Interviewer: How does a small helical binder hold on to a surface that mixes greasy rings, polar groups and loops? The target is an Inovirus Gp2 family protein from Enterobacterales, possibly a single domain of it.

Its sequence is: MDFPWPWNRKYTMNWFLLSLLNHHLDQLLERYSRLQPLRLDVFYQNDTWRYNHHGWNETEREVRQLTEHLMSESNIVGHFWVLECTSRHKCHAHIVMYLDGHHNQATFPVAEQAGTAWQKITQGEGYHNRCDRKKCYEADITRPVNYDDAAAIDNLRYIISYLAKEKSKHGQTYYGASEVPPASGLGRPRGLR

The 81-residue minibinder starts as: GDEEVRRRIEEILRRADEVIGELEEYPDEYAEEFGRSYRELARRYDRVSDRGLRRHLKFMMAYVRFLHRYARRAARARRRD

Structure prediction before any mutation:
């Protein structure tokens, strides 16, 4: 099968999540001419109560509280998250957030707002990690992406495909995504890519 | 109810995973199968009460529609040959 999107071929993909990630991004690019992506991971601190006792459902509940809060309190125009579970981190979330790149919004303050909200939601037991600083990330996600820049969009698709990897999902499909209102029916919102 | 819809989503997703590698081998049959799956899910959408399940159902419908379109494209290409 030859999917129309690039993905990180190092990983085996969950095709449902990969498809959904890319359609969600396409909907955002139909509505916003420029996106500023922000990759974030959220975790529970080792040996806290949540680290030891929060499974998929409890972690999902807190991640939904986080993303709902961020959508209401910041310039985030979209998000997508997945849950994974490992022996080292237990249940945790990989998140991509999209800011409207049309306005001068730095990503660091938004990432710190998300981290602070996560700590508050988890009563001090959670922490966050900005994914633009780990050497395991193969490309710089901090660059804004214009809707008509096919190379930048393809690079973004490659980076966010990490969220769709099968590894550490244990056959579970815990995810969430912001709703994106449909594009206007008054013609094409942008040119073809 | 909602539990039946959740079970059907899981069944359709498992079926899609089983056949995704062979969509181009039996494209007419799979196009018909995923077309039926899409219509089944669409019929149930308005009757689902749980907000999270309605979101999941909407996403699943988009995926099934993608697979349907892929299989139809493969069917057209095969008839050309």
């Amino acid at each position: 099968m030859d999917f129309p999107w690039p993905w990180n071929r190092k990983y085996t993909m969950n095709w449902f999540l990969l498809s959904l990630l890319n359609h969600h991004l396409d909907q955002l690019l139909e509505r916003y001419s420029r996106l500023q992506p922000l990759r974030l991971d959220v975790f529970y601190q080792n040996d806290t109560w949540r680290y030891n006792h929060h499974g998929w459902n409890e972690t999902e509940r807190e991640v939904r509280q986080l993303t709902e809060h961020l959508m209401s309190e910041s310039n985030i125009v979209g998000h997508f998250w997945v849950l994974e579970c490992t022996s080292r981190h237990k249940c945790h979330a990989h998140i991509v957030m999209y800011l409207d790149g049309h306005h001068n919004q730095a990503t660091f303050p938004v990432a710190e707002q998300a981290g602070t909200a996560w700590q508050k939601i988890t009563q001090g037991e959670g922490y966050h990690n900005r994914c633009d600083r780990k050497k395991c990330y193969e490309a710089d996600i901090t660059r804004p992406v214009n809707y008509d820049d096919a190379a930048a969009i393809d690079n973004l698709r490659y980076i966010i495909s990490y969220l769709a990897k099968e590894k550490s999902k244990h056959g579970q499909t815990y995810y969430g995504a912001s709703e994106v209102p449909p594009a206007s029916g008054l013609g094409r919102p942008r040119g073809l890519r | 109810g909602d539990e039946e819809v959740r079970r059907r989503i899981e069944e359709i997703l498992r079926r899609a995973d089983e056949v995704i590698g062979e969509l181009e081998e039996y494209p007419d049959e799979y196009a018909e199968e995923f077309g039926r799956s899409y219509r089944e899910l669409a019929r149930r959408y308005d009757r689902v009460s749980d907000r999270g399940l309605r979101r999941h159902l909407k996403f699943m419908m988009a995926y099934v529609r993608f697979l349907h379109r892929y299989a139809r494209r493969a069917a057209r290409a095969r008839r050309r040959d």

Designer: It has to cover nonpolar surface while finding partners for any polar groups it buries. Every structure and binding effect we discuss comes from computation rather than measurement.

Interviewer: Binder F59, in helix 3, rests against target L20, Y175 and A177. In which direction does F59->H push binding?

Designer: Sharply upward, in the prediction, so this candidate becomes the template, the design that receives further edits. The binder shifts, and H59 meets target F16, L20 and Y175, hydrogen bonding to that tyrosine. Histidine probably suits the spot by offering both a flat ring and a polar partner, though the shift may contribute too.

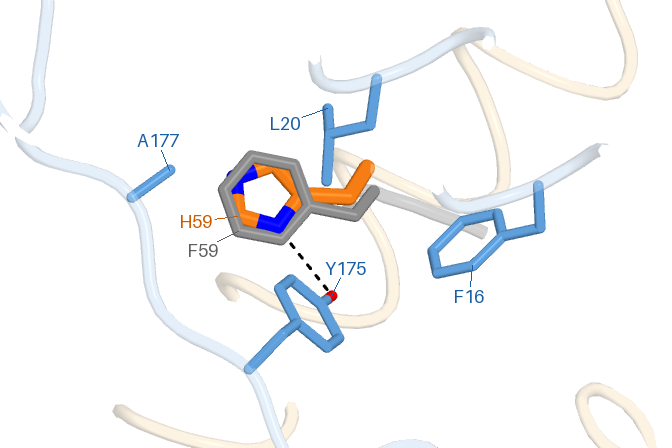
F59->H beside target F16, L20, Y175 and A177, with the old side chain gray, the new one orange and target residues blue. These views use one predicted model apiece and draw its polar contacts as dashes; a bond that most other predictions lack is treated as absent in the text.

Interviewer: The binder's terminal D81 has no lasting contact with the target. How would binding shift if the binder took on D81->R?

Designer: It is not expected to shift, and the template stays. Arginine finds no steady partner either, which may be why reversing the charge matters so little.

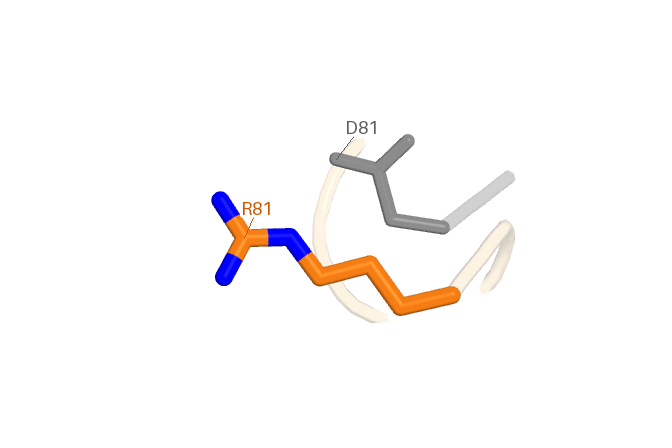
D81->R, with no target residue near enough to draw.

Interviewer: L13, in the binder's helix 1, leans on target F16. What does L13->K do to the strength of the complex?

Designer: Strengthens it, as modelled, and K13 joins H59 in the template. The lysine only grazes target N14, F16 and T173, while binder F66 loses a contact with target H23. These contacts don't explain the gain.

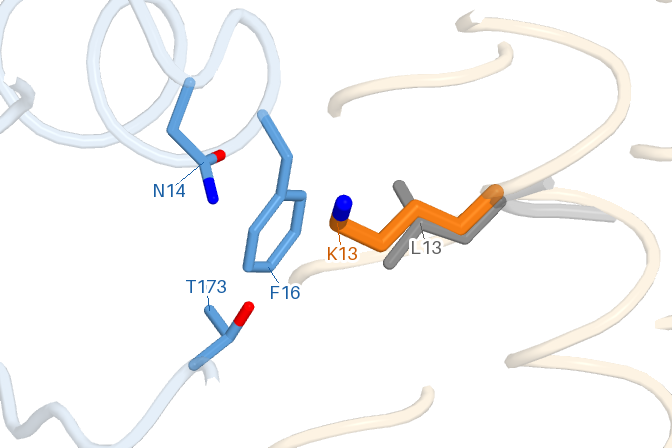
L13->K with target N14, F16 and T173.

Interviewer: Binder Y63, in helix 3, lies against W15, F16 and S19 on a target helix. Weaker or stronger: the binder with Y63->F?

Designer: Neither, by prediction, so the template keeps Y63. Phenylalanine covers the same residues, although binder I20 loses touch with target M1. The hydroxyl appears dispensable.

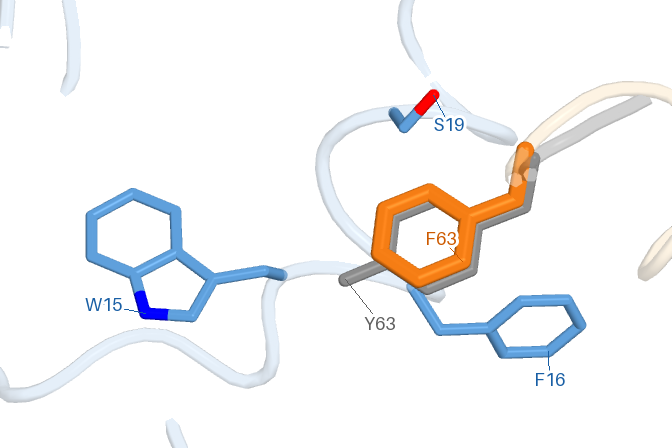
Y63->F with target W15, F16 and S19.

Interviewer: Binder H59 touches target F16 and L20 and hydrogen bonds to Y175. Would the H59->T candidate bind more weakly than the template, or more strongly?

Designer: Far more weakly, the prediction says, and H59 stays. No reliable bound arrangement emerges. Threonine can hydrogen bond, but it is short and branched. Taken with phenylalanine and histidine, it suggests that this position needs a ring's reach and benefits when that ring is also polar.

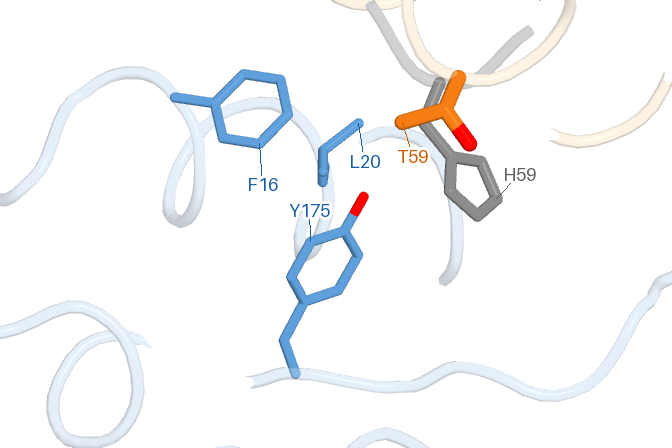
H59->T with target F16, L20 and Y175.

Interviewer: D17, in the binder's helix 1, just brushes target W15. In which direction does D17->L push binding?

Designer: Steeply downward, as computed, so D17 remains. The candidate cannot be placed on the target with confidence. Leucine beside a tryptophan sounds attractive, and aspartate's faint contact doesn't account for so large a loss.

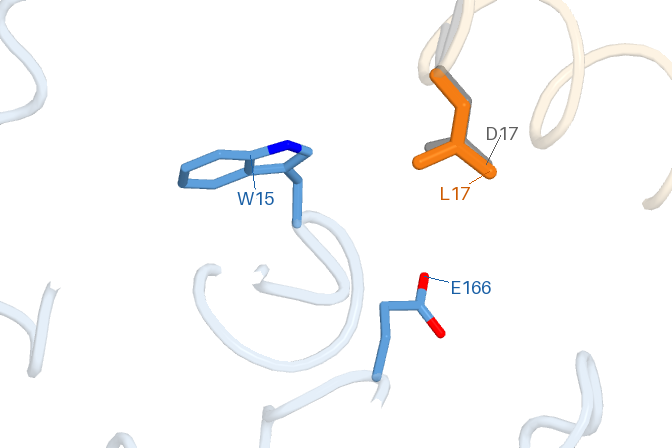
D17->L laid onto the template's pose, with target W15 and E166.

Interviewer: Binder Y70, in helix 3, sits against target D2 and F3 and hydrogen bonds to the D2 backbone. How would binding shift with Y70->K?

Designer: It is expected to weaken, so the template keeps Y70. Lysine retains the backbone bond and the F3 contact but no longer packs against D2. Elsewhere, the salt bridge from binder R55 to target E179 disappears. A broad ring may support the target's N-terminal loop better than a flexible chain does.

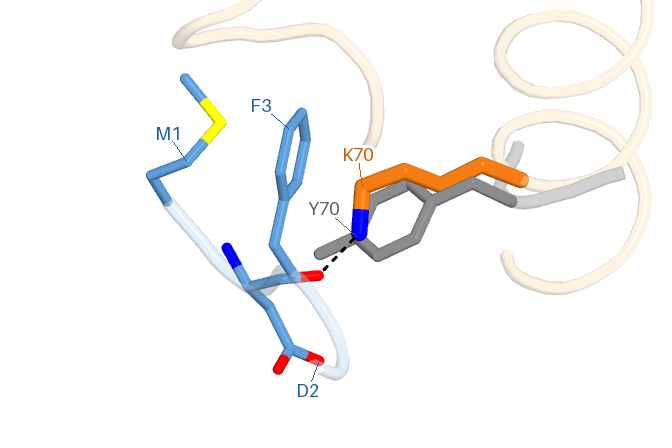
Y70->K with target M1, D2 and F3.

Interviewer: One helical turn away, binder F66 nestles against target F3, P4 and W5. What does F66->K do to the strength of the complex?

Designer: Weakens it greatly in the prediction, and F66 stays. There is no trustworthy pose to inspect. The likely trouble is that lysine removes an aromatic face and brings a charge to a nonpolar cluster, where shedding water is costly.

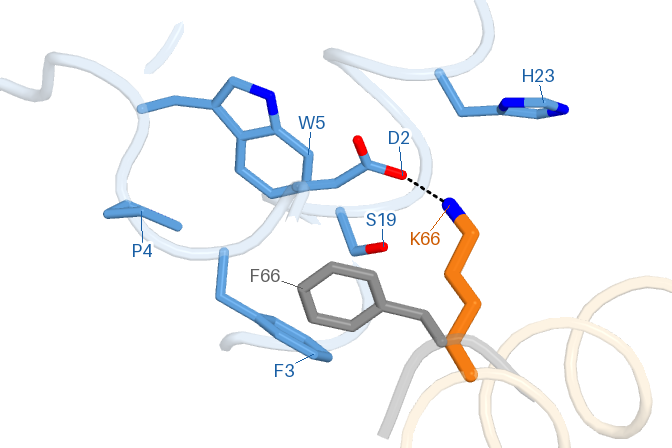
F66->K with target D2, F3, P4, W5, S19 and H23.

Interviewer: Y38, in the binder's helix 2, contacts target G191 and L192 and hydrogen bonds to the R190 backbone. Weaker or stronger: the binder with Y38->F?

Designer: Neither, as modelled, and the template is unchanged. Phenylalanine gives up the hydrogen bond but still lies against G191 and L192. That bond probably adds little, perhaps because water can satisfy the backbone equally well.

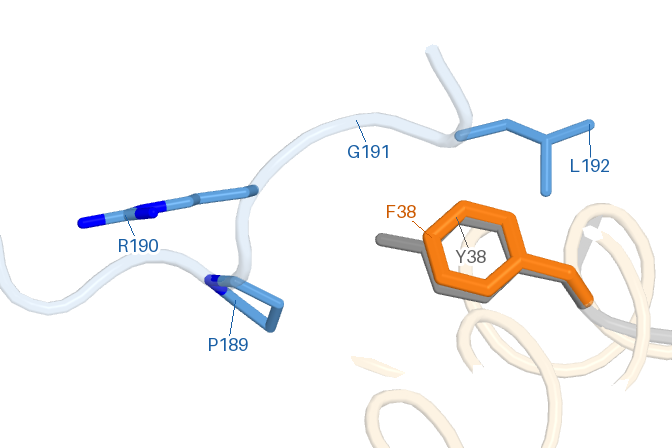
Y38->F with target P189, R190, G191 and L192.

Interviewer: Binder R65, in helix 3, rests on target L192. Would the R65->S candidate bind more weakly than the template, or more strongly?

Designer: Probably neither; predicted binding is roughly equal, so R65 stays. Serine hardly reaches L192, which suggests that arginine's contact with the target's tail is worth little.

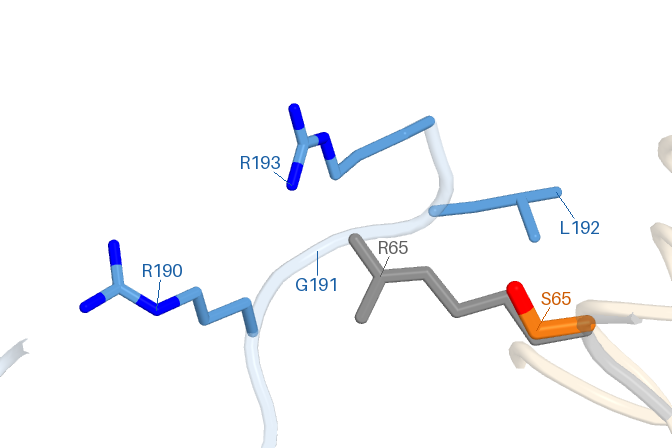
R65->S with target R190, G191, L192 and R193.

Interviewer: R39, in the binder's helix 2, makes only glancing contact with target L192. In which direction does R39->E push binding?

Designer: Nowhere; computed binding stays put, as does the template. Glutamate skims the same leucine. Neither side chain forms a salt bridge with the target, so the sign of the charge seems unimportant here.

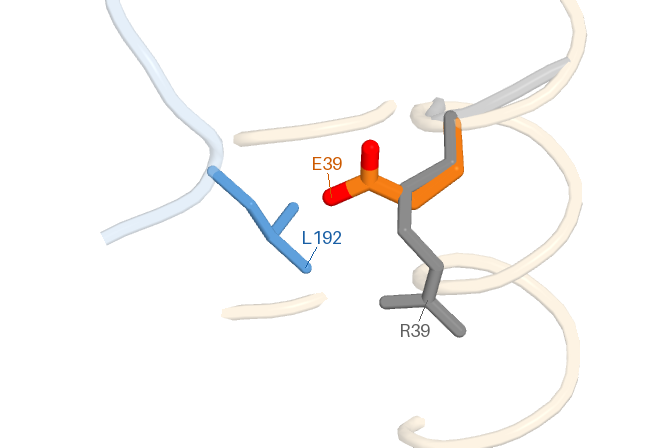
R39->E with target L192.

Interviewer: Binder H68, in helix 3, lies against target L192 as well. How would binding shift if the binder took on H68->Y?

Designer: No real shift is predicted, and H68 is retained. Tyrosine keeps the L192 contact, while binder D17 comes near target E166, another negative charge. The larger ring may add nothing, or that repulsion may cancel a small benefit.

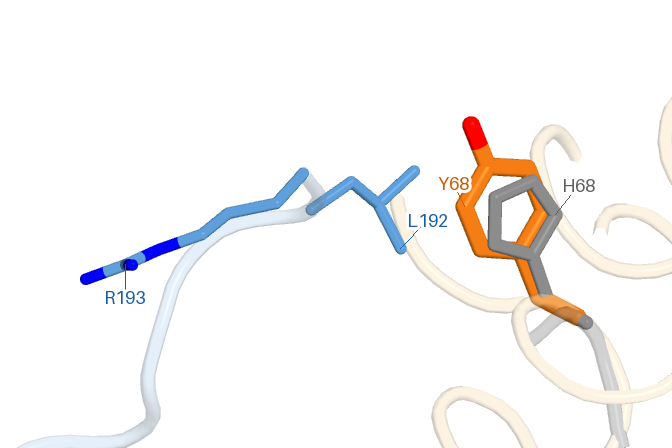
H68->Y with target L192 and R193.

Interviewer: H56, in the binder's helix 3, packs against target F16 and Y175 and hydrogen bonds to the latter. What does H56->D do to the strength of the complex?

Designer: Weakens it, by prediction, so H56 stays. Aspartate loses F16 and the hydrogen bond, and scarcely meets Y175. The bridge from binder R55 to target E179 goes too. Binder Y45 gains a hydrogen bond to the target's G187 backbone, and binder K58 meets target P189, but these apparently cannot replace a polar ring beside the target's aromatics.

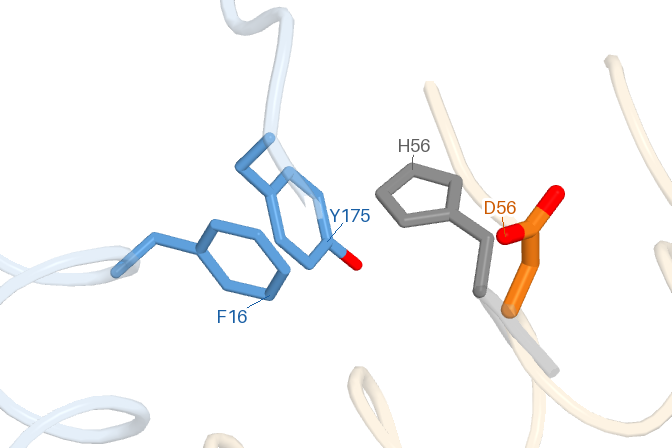
H56->D with target F16 and Y175.

Interviewer: Return to binder R65 and its contact with target L192. Weaker or stronger: the binder with R65->A?

Designer: Neither, as computed, and the template holds. Alanine, like serine, only brushes L192. With both a polar and a nonpolar small residue tolerated, neither length nor charge seems necessary here.

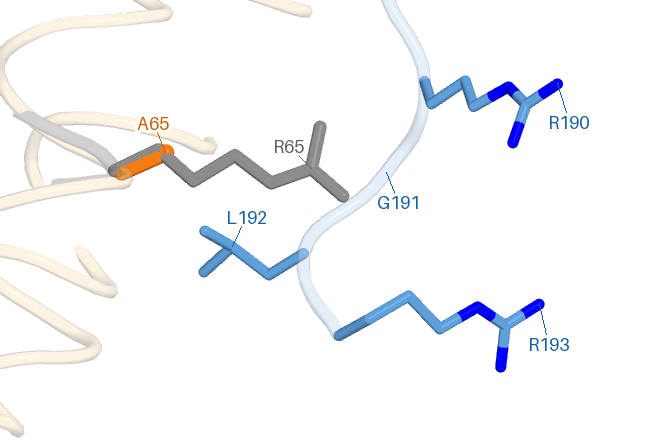
R65->A with target R190, G191, L192 and R193.

Interviewer: Binder Y63 covers target W15, F16 and S19. Would the Y63->L candidate bind more weakly than the template, or more strongly?

Designer: Much more weakly, according to the prediction, so Y63 remains. No convincing bound pose appears. Since phenylalanine is tolerated, greasiness alone seems insufficient: this stretch of target helix probably needs a flat aromatic face, which branched leucine lacks.

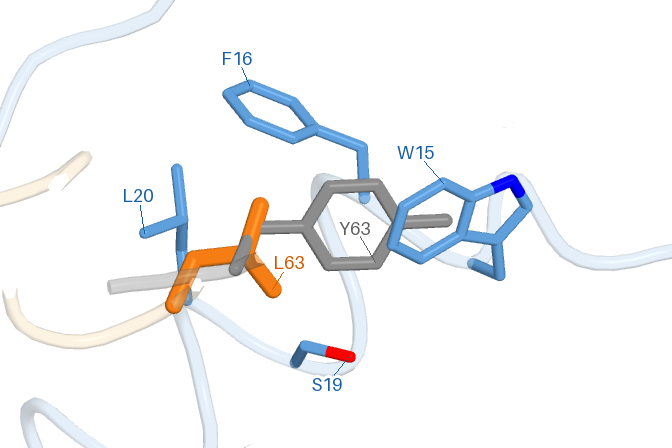
Y63->L with target W15, F16, S19 and L20.

Interviewer: Which design comes out best overall?

Designer: The one carrying F59->H + L13->K, which is predicted to bind far better than the start, with a confidently modelled interface.

Its sequence is: GDEEVRRRIEEIKRRADEVIGELEEYPDEYAEEFGRSYRELARRYDRVSDRGLRRHLKHMMAYVRFLHRYARRAARARRRD

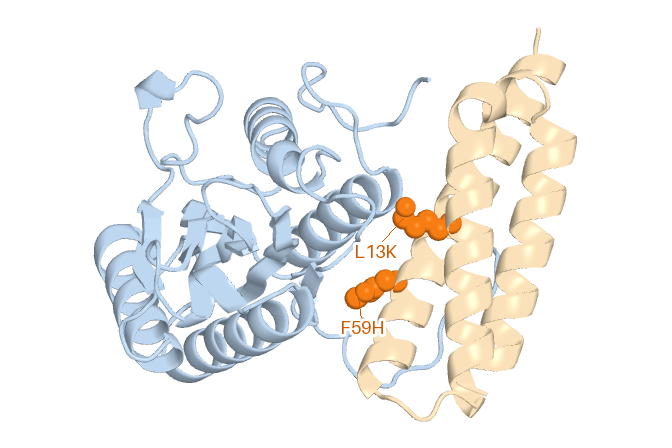
The whole final complex, with the target pale blue, the binder pale orange and the side chains from F59->H + L13->K as orange spheres.

Interviewer: So what does this target want from a binder?

Designer: The predictions favor a row of rings along the binder's helix 3. Histidines at 56 and 59 pack against target F16 and hydrogen bond to Y175. Tyrosine or phenylalanine at 63 covers target W15, F16 and S19, while binder F66 and Y70 hold the target's N-terminal loop. In helix 1, they favor lysine over leucine at 13 and aspartate over leucine at 17, for reasons the contacts leave open.

Binder positions 38, 39, 65 and 68, which face the target's C-terminal tail, tolerate the individual edits tried, as does 81. The thing to avoid is trading the rings at 56, 59, 63, 66 or 70 for short, branched or charged side chains, since every such edit tried lowers predicted binding.